Side-chain swaps in a minibinder for a PX domain-containing protein

The target is a PX domain-containing protein from Bilateria: MATKAKQDKIWFFDVTDPQLHPNGFTIYRVTCKVFMINSPESLTETVVWKRYNDFKQLFKAMFSLHRALHRRDKFPEFAKPKVFGIFEESVIEERRQSALRLLRFISEQPHLSNSNVLRKFLEVVLYF

The starting binder is: MTEEERKIAAKIERLKRLARKAGNSRKGRQIRLSIAILEALKAVTDDPEYFVRIANRIFDAEE

Folding the sequences together gives this model.
């Protein structure tokens, strides 16, 4: 189905539903819809739950890939680490928006959306 | 927001016209499914400009 074309998939991401995990960190629901651009019946949906550190690791790996290949160096900013106040609603919302911004950027860059980094990020992670 | 709404509506109407031209063909069914996907995504997307970029990519594929 896929060819050597630059991008033949449409990726859609949403980041919702911050919740406190029993082990003391916030988890976010990441919804990913993807379909082949000429085959809308190929639509699939994946839901995974992720925390700030997962998004931070994704950011670092994707930033490295992007810098290596693109002349444009405007990569989205990501929420900075915090030691205190991580349960404040404003911090939770800032991190949700940062994650969403990052994933949307990835969805529009074929070298990022086709990467093994994204594939591994979307694999189910067991939190217990 | 009105500008983004007009852009979105215009692109969806263009897809509907393409679907009507294609009739009951495989292409027509695929376009109608793409429209359904776009409408569902429009309902959940909080960034109209991001949604317009998705619609443009679908338009380019349907040509």
């Amino acid at each position: 189905m896929a060819t050597k074309a630059k991008q033949d998939k449409i990726w859609f991401f949403d980041v919702t539903d911050p919740q406190l995990h029993p082990n003391g960190f916030t988890i976010y629901r990441v919804t990913c819809k993807v379909f082949m651009i000429n085959s809308p019946e190929s639509l699939t949906e994946t839901v995974v739950w992720k925390r700030y550190n997962d998004f931070k690791q994704l950011f670092k790996a994707m930033f490295s890939l992007h810098r290596a290949l693109h002349r444009r160096d405007k990569f989205p900013e990501f929420a900075k680490p915090k030691v205190f106040g991580i349960f404040e609603e404003s911090v939770i919302e800032e991190r949700r928006q940062s994650a969403l911004r990052l994933l949307r950027f990835i969805s529009e860059q074929p070298h990022l959306s086709n990467s093994n980094v994204l594939r591994k990020f979307l694999e189910v992670v067991l939190y217990f | 927001m009105t500008e983004e709404e007009r852009k979105i509506a215009a692109k969806i109407e263009r897809l509907k016209r393409l679907a009507r031209k294609a009739g009951n063909s495989r292409k027509g069914r695929q376009i109608r499914l793409s429209i359904a996907i776009l409408e569902a995504l429009k309902a959940v997307t909080d960034d109209p400009e991001y949604f317009v970029r998705i619609a443009n990519r679908i338009f380019d594929a349907e040509e």

All structures and binding effects here are computer predictions, not measurements.

Q: In the binder, glutamine 30 (contacting target Pro40 and Glu41) goes to glutamate, valine 44 (against target Phe12) to methionine, and tyrosine 50 (contacting target Phe12, Arg104, Ser107 and Glu108) to arginine. Is this step favourable?

A: No, it is predicted to be very unfavourable, with no reliable pose. Charge repulsion near target Glu41 and Arg104 may contribute.

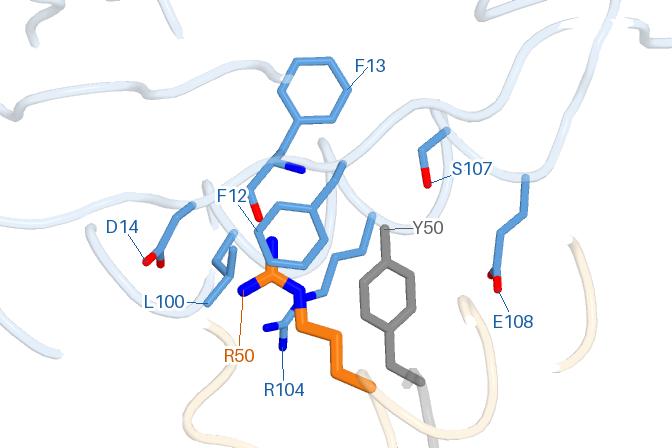
Tyrosine 50 to arginine, overlaid on the earlier pose near target Phe12 and Arg104, with the old side chain gray, the new orange and target residues blue. Here and below, any dashes link polar atoms that lie close in one sampled model; the text follows the consensus of the predictions, so the two can differ.

Q: Binder Asp46, in a loop, salt-bridges target Arg104, while Ile58 in helix 3 meets target Ile10 and Phe35. What is the impact of aspartate 46 to asparagine with isoleucine 58 to leucine?

A: Negative, most likely. The placement becomes uncertain, perhaps through lost charge or altered branching.

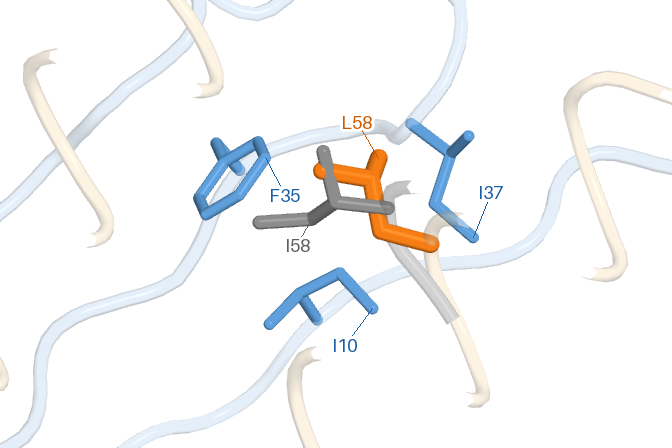
Isoleucine 58 to leucine beside target Ile10 and Phe35.

Q: Binder Leu18 in helix 1 has no lasting target contact, and Ala61 in helix 3 touches target Ile37. Does swapping leucine 18 to lysine and alanine 61 to tyrosine hurt or help?

A: It helps predicted binding, and this becomes the parent sequence. Lys18 makes no steady contact, but Tyr61 reaches target Ile37 and Asn38, plausibly covering more of that loop. Binder Gln30 loses its hydrogen bond.

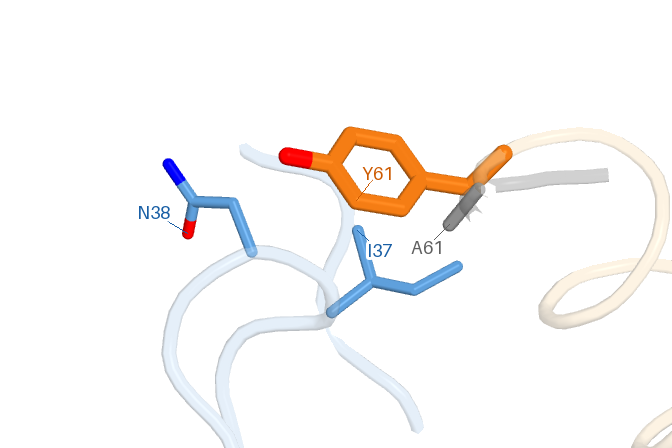
Alanine 61 to tyrosine beside target Ile37 and Asn38.

Q: Binder Asp46 pairs with target Arg104; Arg57 in helix 3 touches target Ile10 and hydrogen-bonds to the target's Lys9 backbone. Would aspartate 46 to leucine with arginine 57 to leucine destabilise the complex?

A: Yes, it is likely much destabilised. The pose shifts, Leu46 loses contact and Leu57 meets target Glu108. Leucine cannot replace either polar link, which may explain the drift.

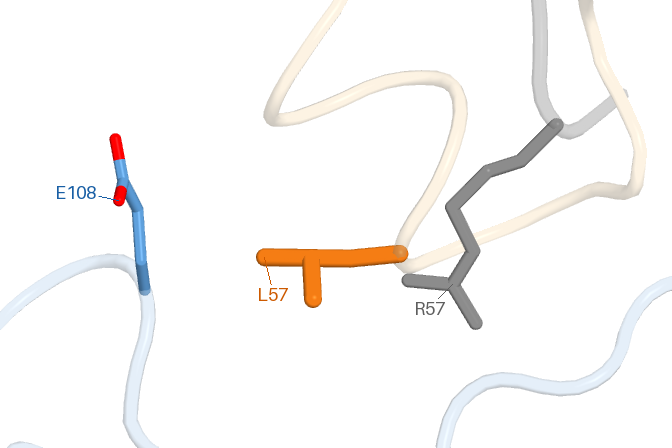
Arginine 57 to leucine near target Glu108, with the old binder overlaid on the new pose.

Q: Binder glutamine 30 (helix 2, against target Pro40) goes to alanine, isoleucine 54 (helix 3, against target Phe12) to threonine, and glutamate 62 (no steady contact) to tyrosine. Does this variant bind less well than the parent sequence?

A: No, it is predicted to bind better, and these swaps carry forward. Ala30 and Thr54 keep their partners, Tyr62 grazes target Ile37, and binder Asp47 reaches target Arg104. Smaller side chains apparently suffice at 30 and 54.

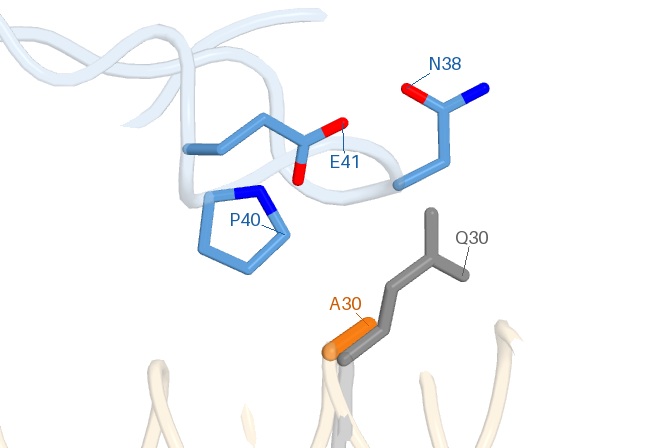
Glutamine 30 to alanine near target Pro40 and Glu41.

Q: Binder isoleucine 37 (helix 2, against target Phe35 and Leu43) goes to valine, leucine 41 (against target Phe12) to asparagine, and tyrosine 61 (against target Ile37 and Asn38) to phenylalanine. Is this favourable?

A: No, the prediction is unfavourable. Phe61 keeps its partners, but Val37 trades target Leu43 for Phe12. Polar Asn41 still touches that ring and probably suits it poorly.

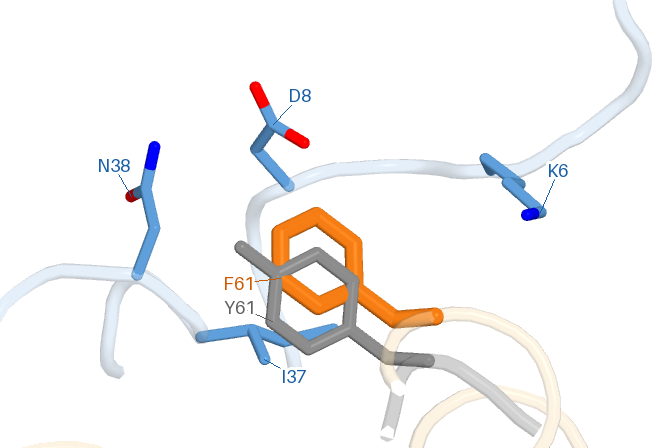
Tyrosine 61 to phenylalanine beside target Ile37 and Asn38.

Q: Binder Val44, ending helix 2, grazes target Asp14, and neighbouring Thr45 touches target Phe12. How do valine 44 to glutamine and threonine 45 to glutamine affect binding?

A: Very negatively, most likely. No dependable pose emerges; a longer polar side chain at 45 may fit badly against the ring.

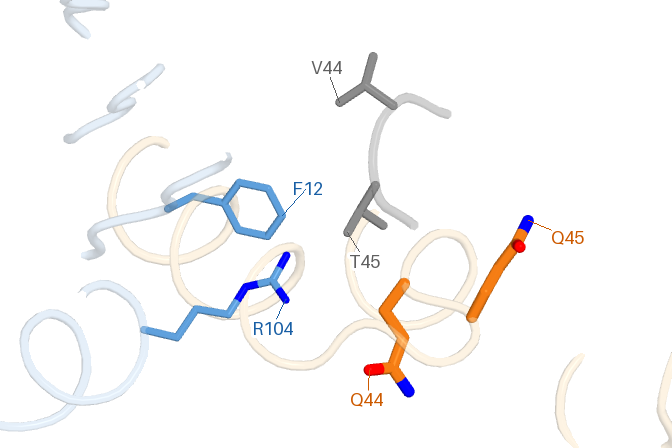
Valine 44 and threonine 45 to glutamine, overlaid on the earlier pose near target Phe12 and Arg104.

Q: Binder leucine 41 (against target Phe12) goes to glutamine, isoleucine 58 (against target Ile10 and Phe35) to lysine, and tyrosine 62 (grazing target Ile37) to phenylalanine. Does this hurt or help?

A: It hurts predicted binding greatly, leaving the pose unresolved. Burying polar or charged groups against these hydrophobic strand residues is probably costly.

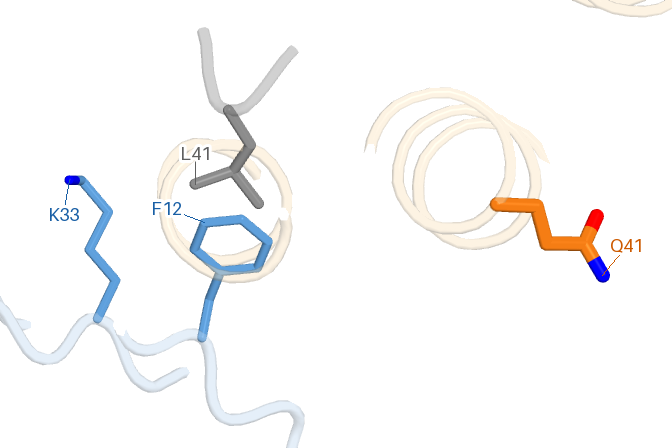
Leucine 41 to glutamine, overlaid on the earlier pose near target Phe12 and Lys33.

Q: Binder isoleucine 37 (against target Phe35 and Leu43) goes to phenylalanine, arginine 57 (contacting target Gln7, Lys9 and Ile10) to lysine, and tyrosine 61 (against target Ile37 and Asn38) to asparagine. Would this destabilise the complex?

A: Yes, severely, the model predicts. Phe37 spreads over target Ile10, Trp11, Phe12 and Phe35, and Asn61 hydrogen-bonds to target Asn38. However, Lys57 lacks arginine's hydrogen bonds and binder Asp47 leaves target Arg104, losses that may outweigh the gains.

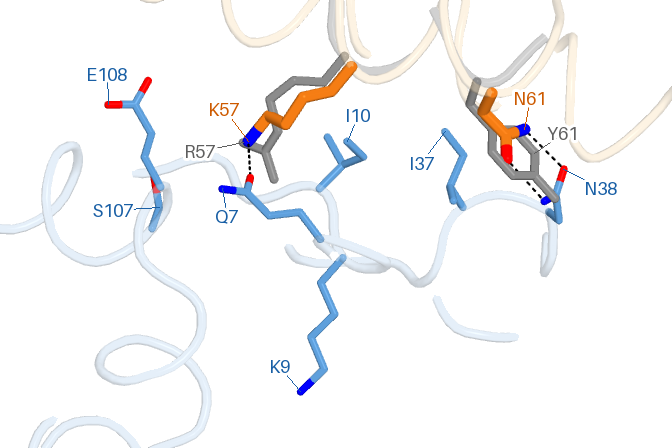
Arginine 57 to lysine and tyrosine 61 to asparagine near target Gln7, Ile10 and Asn38.

Q: Binder leucine 33 (helix 2, against target Pro40 and Glu41) goes to phenylalanine, serine 34 (grazing target Pro40) to aspartate, and tyrosine 61 (against target Ile37 and Asn38) to isoleucine. Does this variant bind less well?

A: Yes, far less well in the prediction, with no trustworthy pose. Bulk and negative charge may be unwelcome around target Pro40 and Glu41.

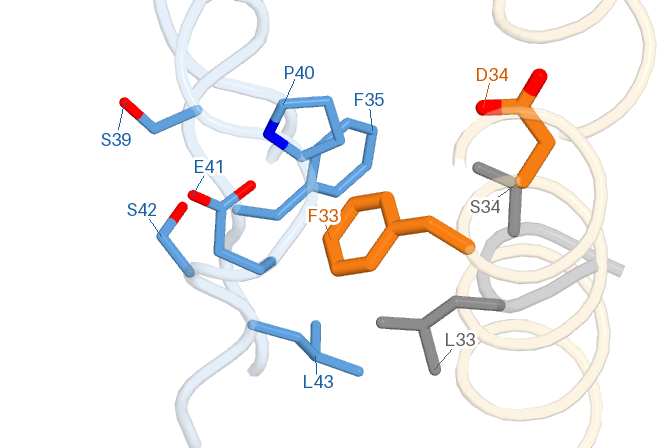
Leucine 33 to phenylalanine and serine 34 to aspartate near target Pro40 and Glu41.

Q: Along binder helix 2, serine 34 (grazing target Pro40) goes to valine, leucine 41 (against target Phe12) to methionine, and valine 44 (grazing target Asp14) to glutamate. Is this favourable?

A: Yes, it is predicted to be favourable, giving a new parent sequence. Val34 rests on target Pro40, Met41 keeps target Phe12, and Glu44 salt-bridges target Lys33. Binder Asp46 pairs with target Arg96, and Tyr62 hydrogen-bonds to the target's Ile37 backbone. Packing and charge matching may both contribute.

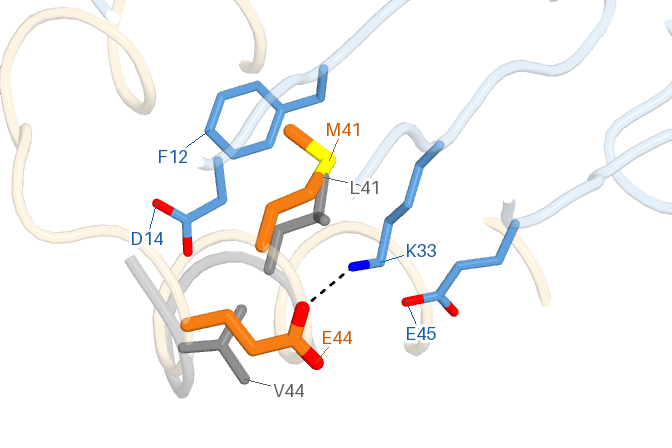
Leucine 41 to methionine and valine 44 to glutamate near target Phe12 and Lys33.

Q: Binder leucine 33 (against target Pro40 and Glu41) goes to tyrosine, phenylalanine 51 (grazing target Phe12) to proline, and arginine 53 (paired with target Glu108, near target Arg104) to lysine. What is the impact?

A: Strongly negative, most likely, and the placement is uncertain. Proline may distort helix 3, and another ring at 33 may crowd the target.

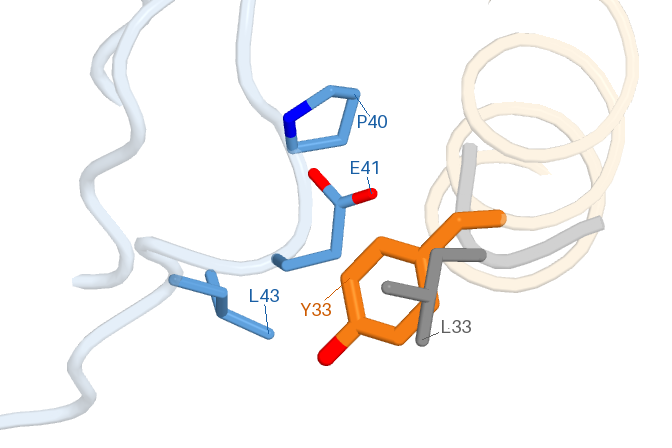
Leucine 33 to tyrosine near target Pro40 and Glu41.

Q: Binder isoleucine 37 (against target Phe35 and Leu43) goes to valine, arginine 53 (paired with target Glu108) to tyrosine, and tyrosine 62 (hydrogen-bonded to target Ile37) to isoleucine. Does this hurt or help?

A: It is expected to hurt badly, and no reliable pose appears. Removing a salt bridge and a hydroxyl while trimming hydrophobic packing could explain this.

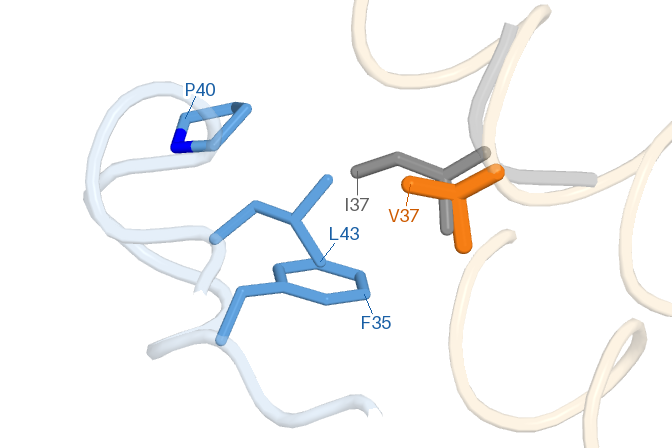
Isoleucine 37 to valine near target Phe35 and Leu43.

Q: Binder isoleucine 37 (against target Phe35 and Leu43) goes to glutamate, arginine 57 (against target Ile10) to isoleucine, and tyrosine 61 (against target Ile37 and Asn38) to phenylalanine. Would this destabilise the complex?

A: Yes, it is likely greatly destabilised, with no settled pose. A charge on the hydrophobic patch is one plausible cause.

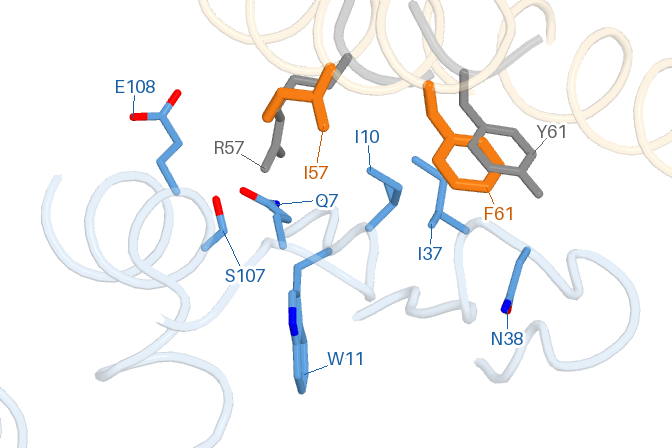
Arginine 57 to isoleucine and tyrosine 61 to phenylalanine near target Ile10, Ile37 and Asn38.

Q: Binder leucine 33 (against target Pro40 and Glu41) goes to valine, methionine 41 (against target Phe12) to leucine, and isoleucine 58 (against target Ile10 and Phe35) to phenylalanine. Does this variant bind less well?

A: Yes, its predicted binding is much weaker. Each position keeps its partners and Phe58 adds target Pro40, so the contacts do not explain the drop.

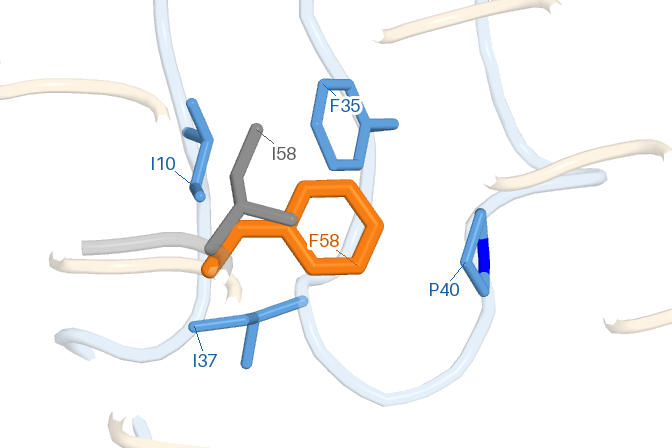
Isoleucine 58 to phenylalanine near target Ile10, Phe35 and Pro40.

Q: Binder arginine 26 (helix 2, grazing target Glu41) goes to phenylalanine, arginine 53 (paired with target Glu108) to tyrosine, and tyrosine 61 (against target Ile37 and Asn38) to glutamine. Is this favourable?

A: No, it is computed to be highly unfavourable, without a dependable pose. Losing positive charges near target glutamates may matter, as may losing the ring at 61.

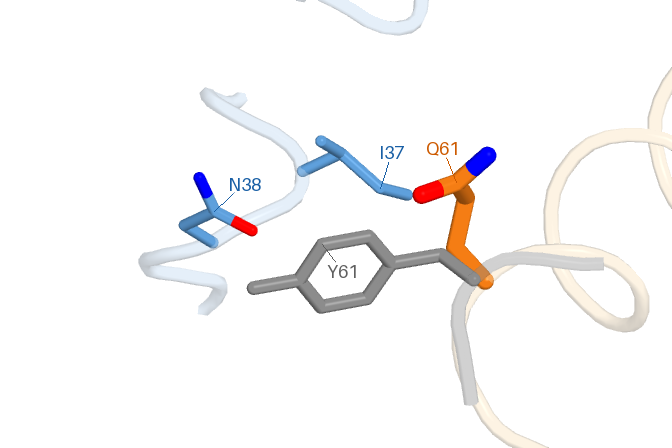
Tyrosine 61 to glutamine beside target Ile37 and Asn38.

Q: Binder Glu44 pairs with target Lys33; Tyr50 in helix 3 touches target Phe12, Phe13 and Arg104 and hydrogen-bonds to target Ser107 and the Phe13 backbone. What is the impact of glutamate 44 to isoleucine with tyrosine 50 to phenylalanine?

A: Negative, most likely. Ile44 only grazes target Asp14, and Phe50 rests on target Arg104 and Glu108. The missing salt bridge and hydroxyl probably both count.

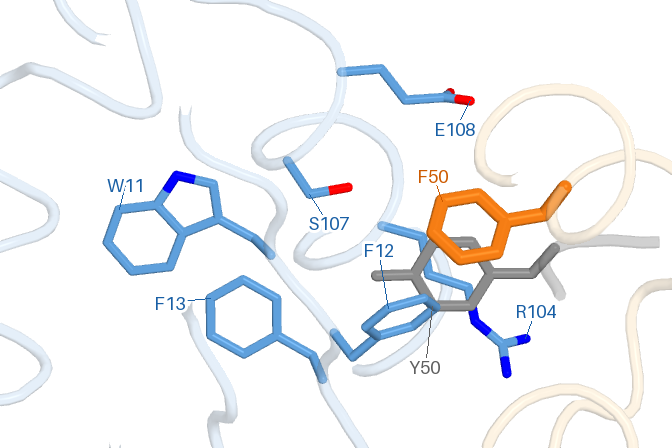
Tyrosine 50 to phenylalanine near target Phe13, Arg104 and Ser107.

Q: Binder valine 34 (against target Pro40) goes to alanine, alanine 40 (grazing target Lys33) to serine, and phenylalanine 51 (grazing target Phe12) to leucine. Does this hurt or help?

A: It hurts predicted binding considerably. Ala34 only brushes target Pro40, Ser40 still grazes target Lys33, and Leu51 settles against target Phe12. Thinner packing at 34 may contribute, but hardly explains so large a drop.

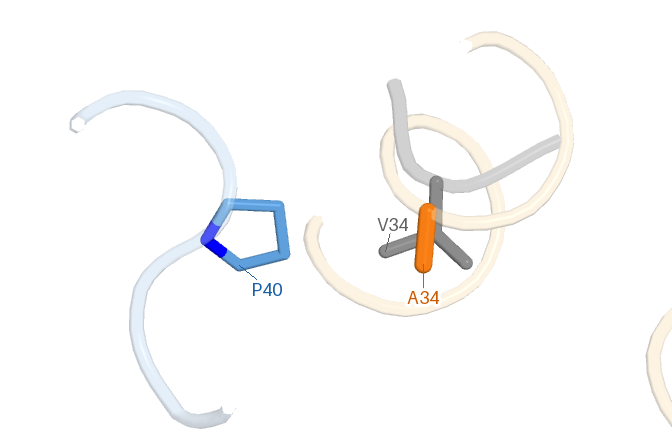
Valine 34 to alanine beside target Pro40.

The best design carries Lys18, Ala30, Val34, Met41, Glu44, Thr54, Tyr61 and Tyr62, and is predicted to bind far better than the start: MTEEERKIAAKIERLKRKARKAGNSRKGRAIRLVIAILEAMKAETDDPEYFVRTANRIFDYYE

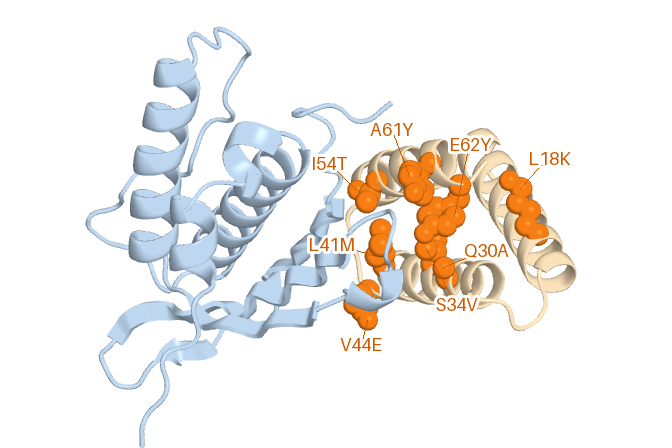
The final complex, target pale blue and binder pale orange, with side chains that differ from the start as orange spheres.

Because swaps come in groups, individual roles remain inferences. The predictions favour hydrophobic, non-aromatic side chains at binder positions 37, 41 and 58, covering target Ile10, Phe12, Phe35 and Leu43, and Ala30, Leu33 and Val34 around target Pro40. They favour binder Tyr50 hydrogen-bonding to target Phe13 and Ser107, Arg57 beside target Ile10, and Tyr61 and Tyr62 on the target's Ile37 loop. At the edges, they favour binder Glu44, Asp46, Asp47 and Arg53 facing target Lys33, Arg96, Arg104 and Glu108, respectively. They disfavour polar or charged groups at binder positions 37, 41 and 58, rings at 33, proline in helix 3, and removal of those charge pairs.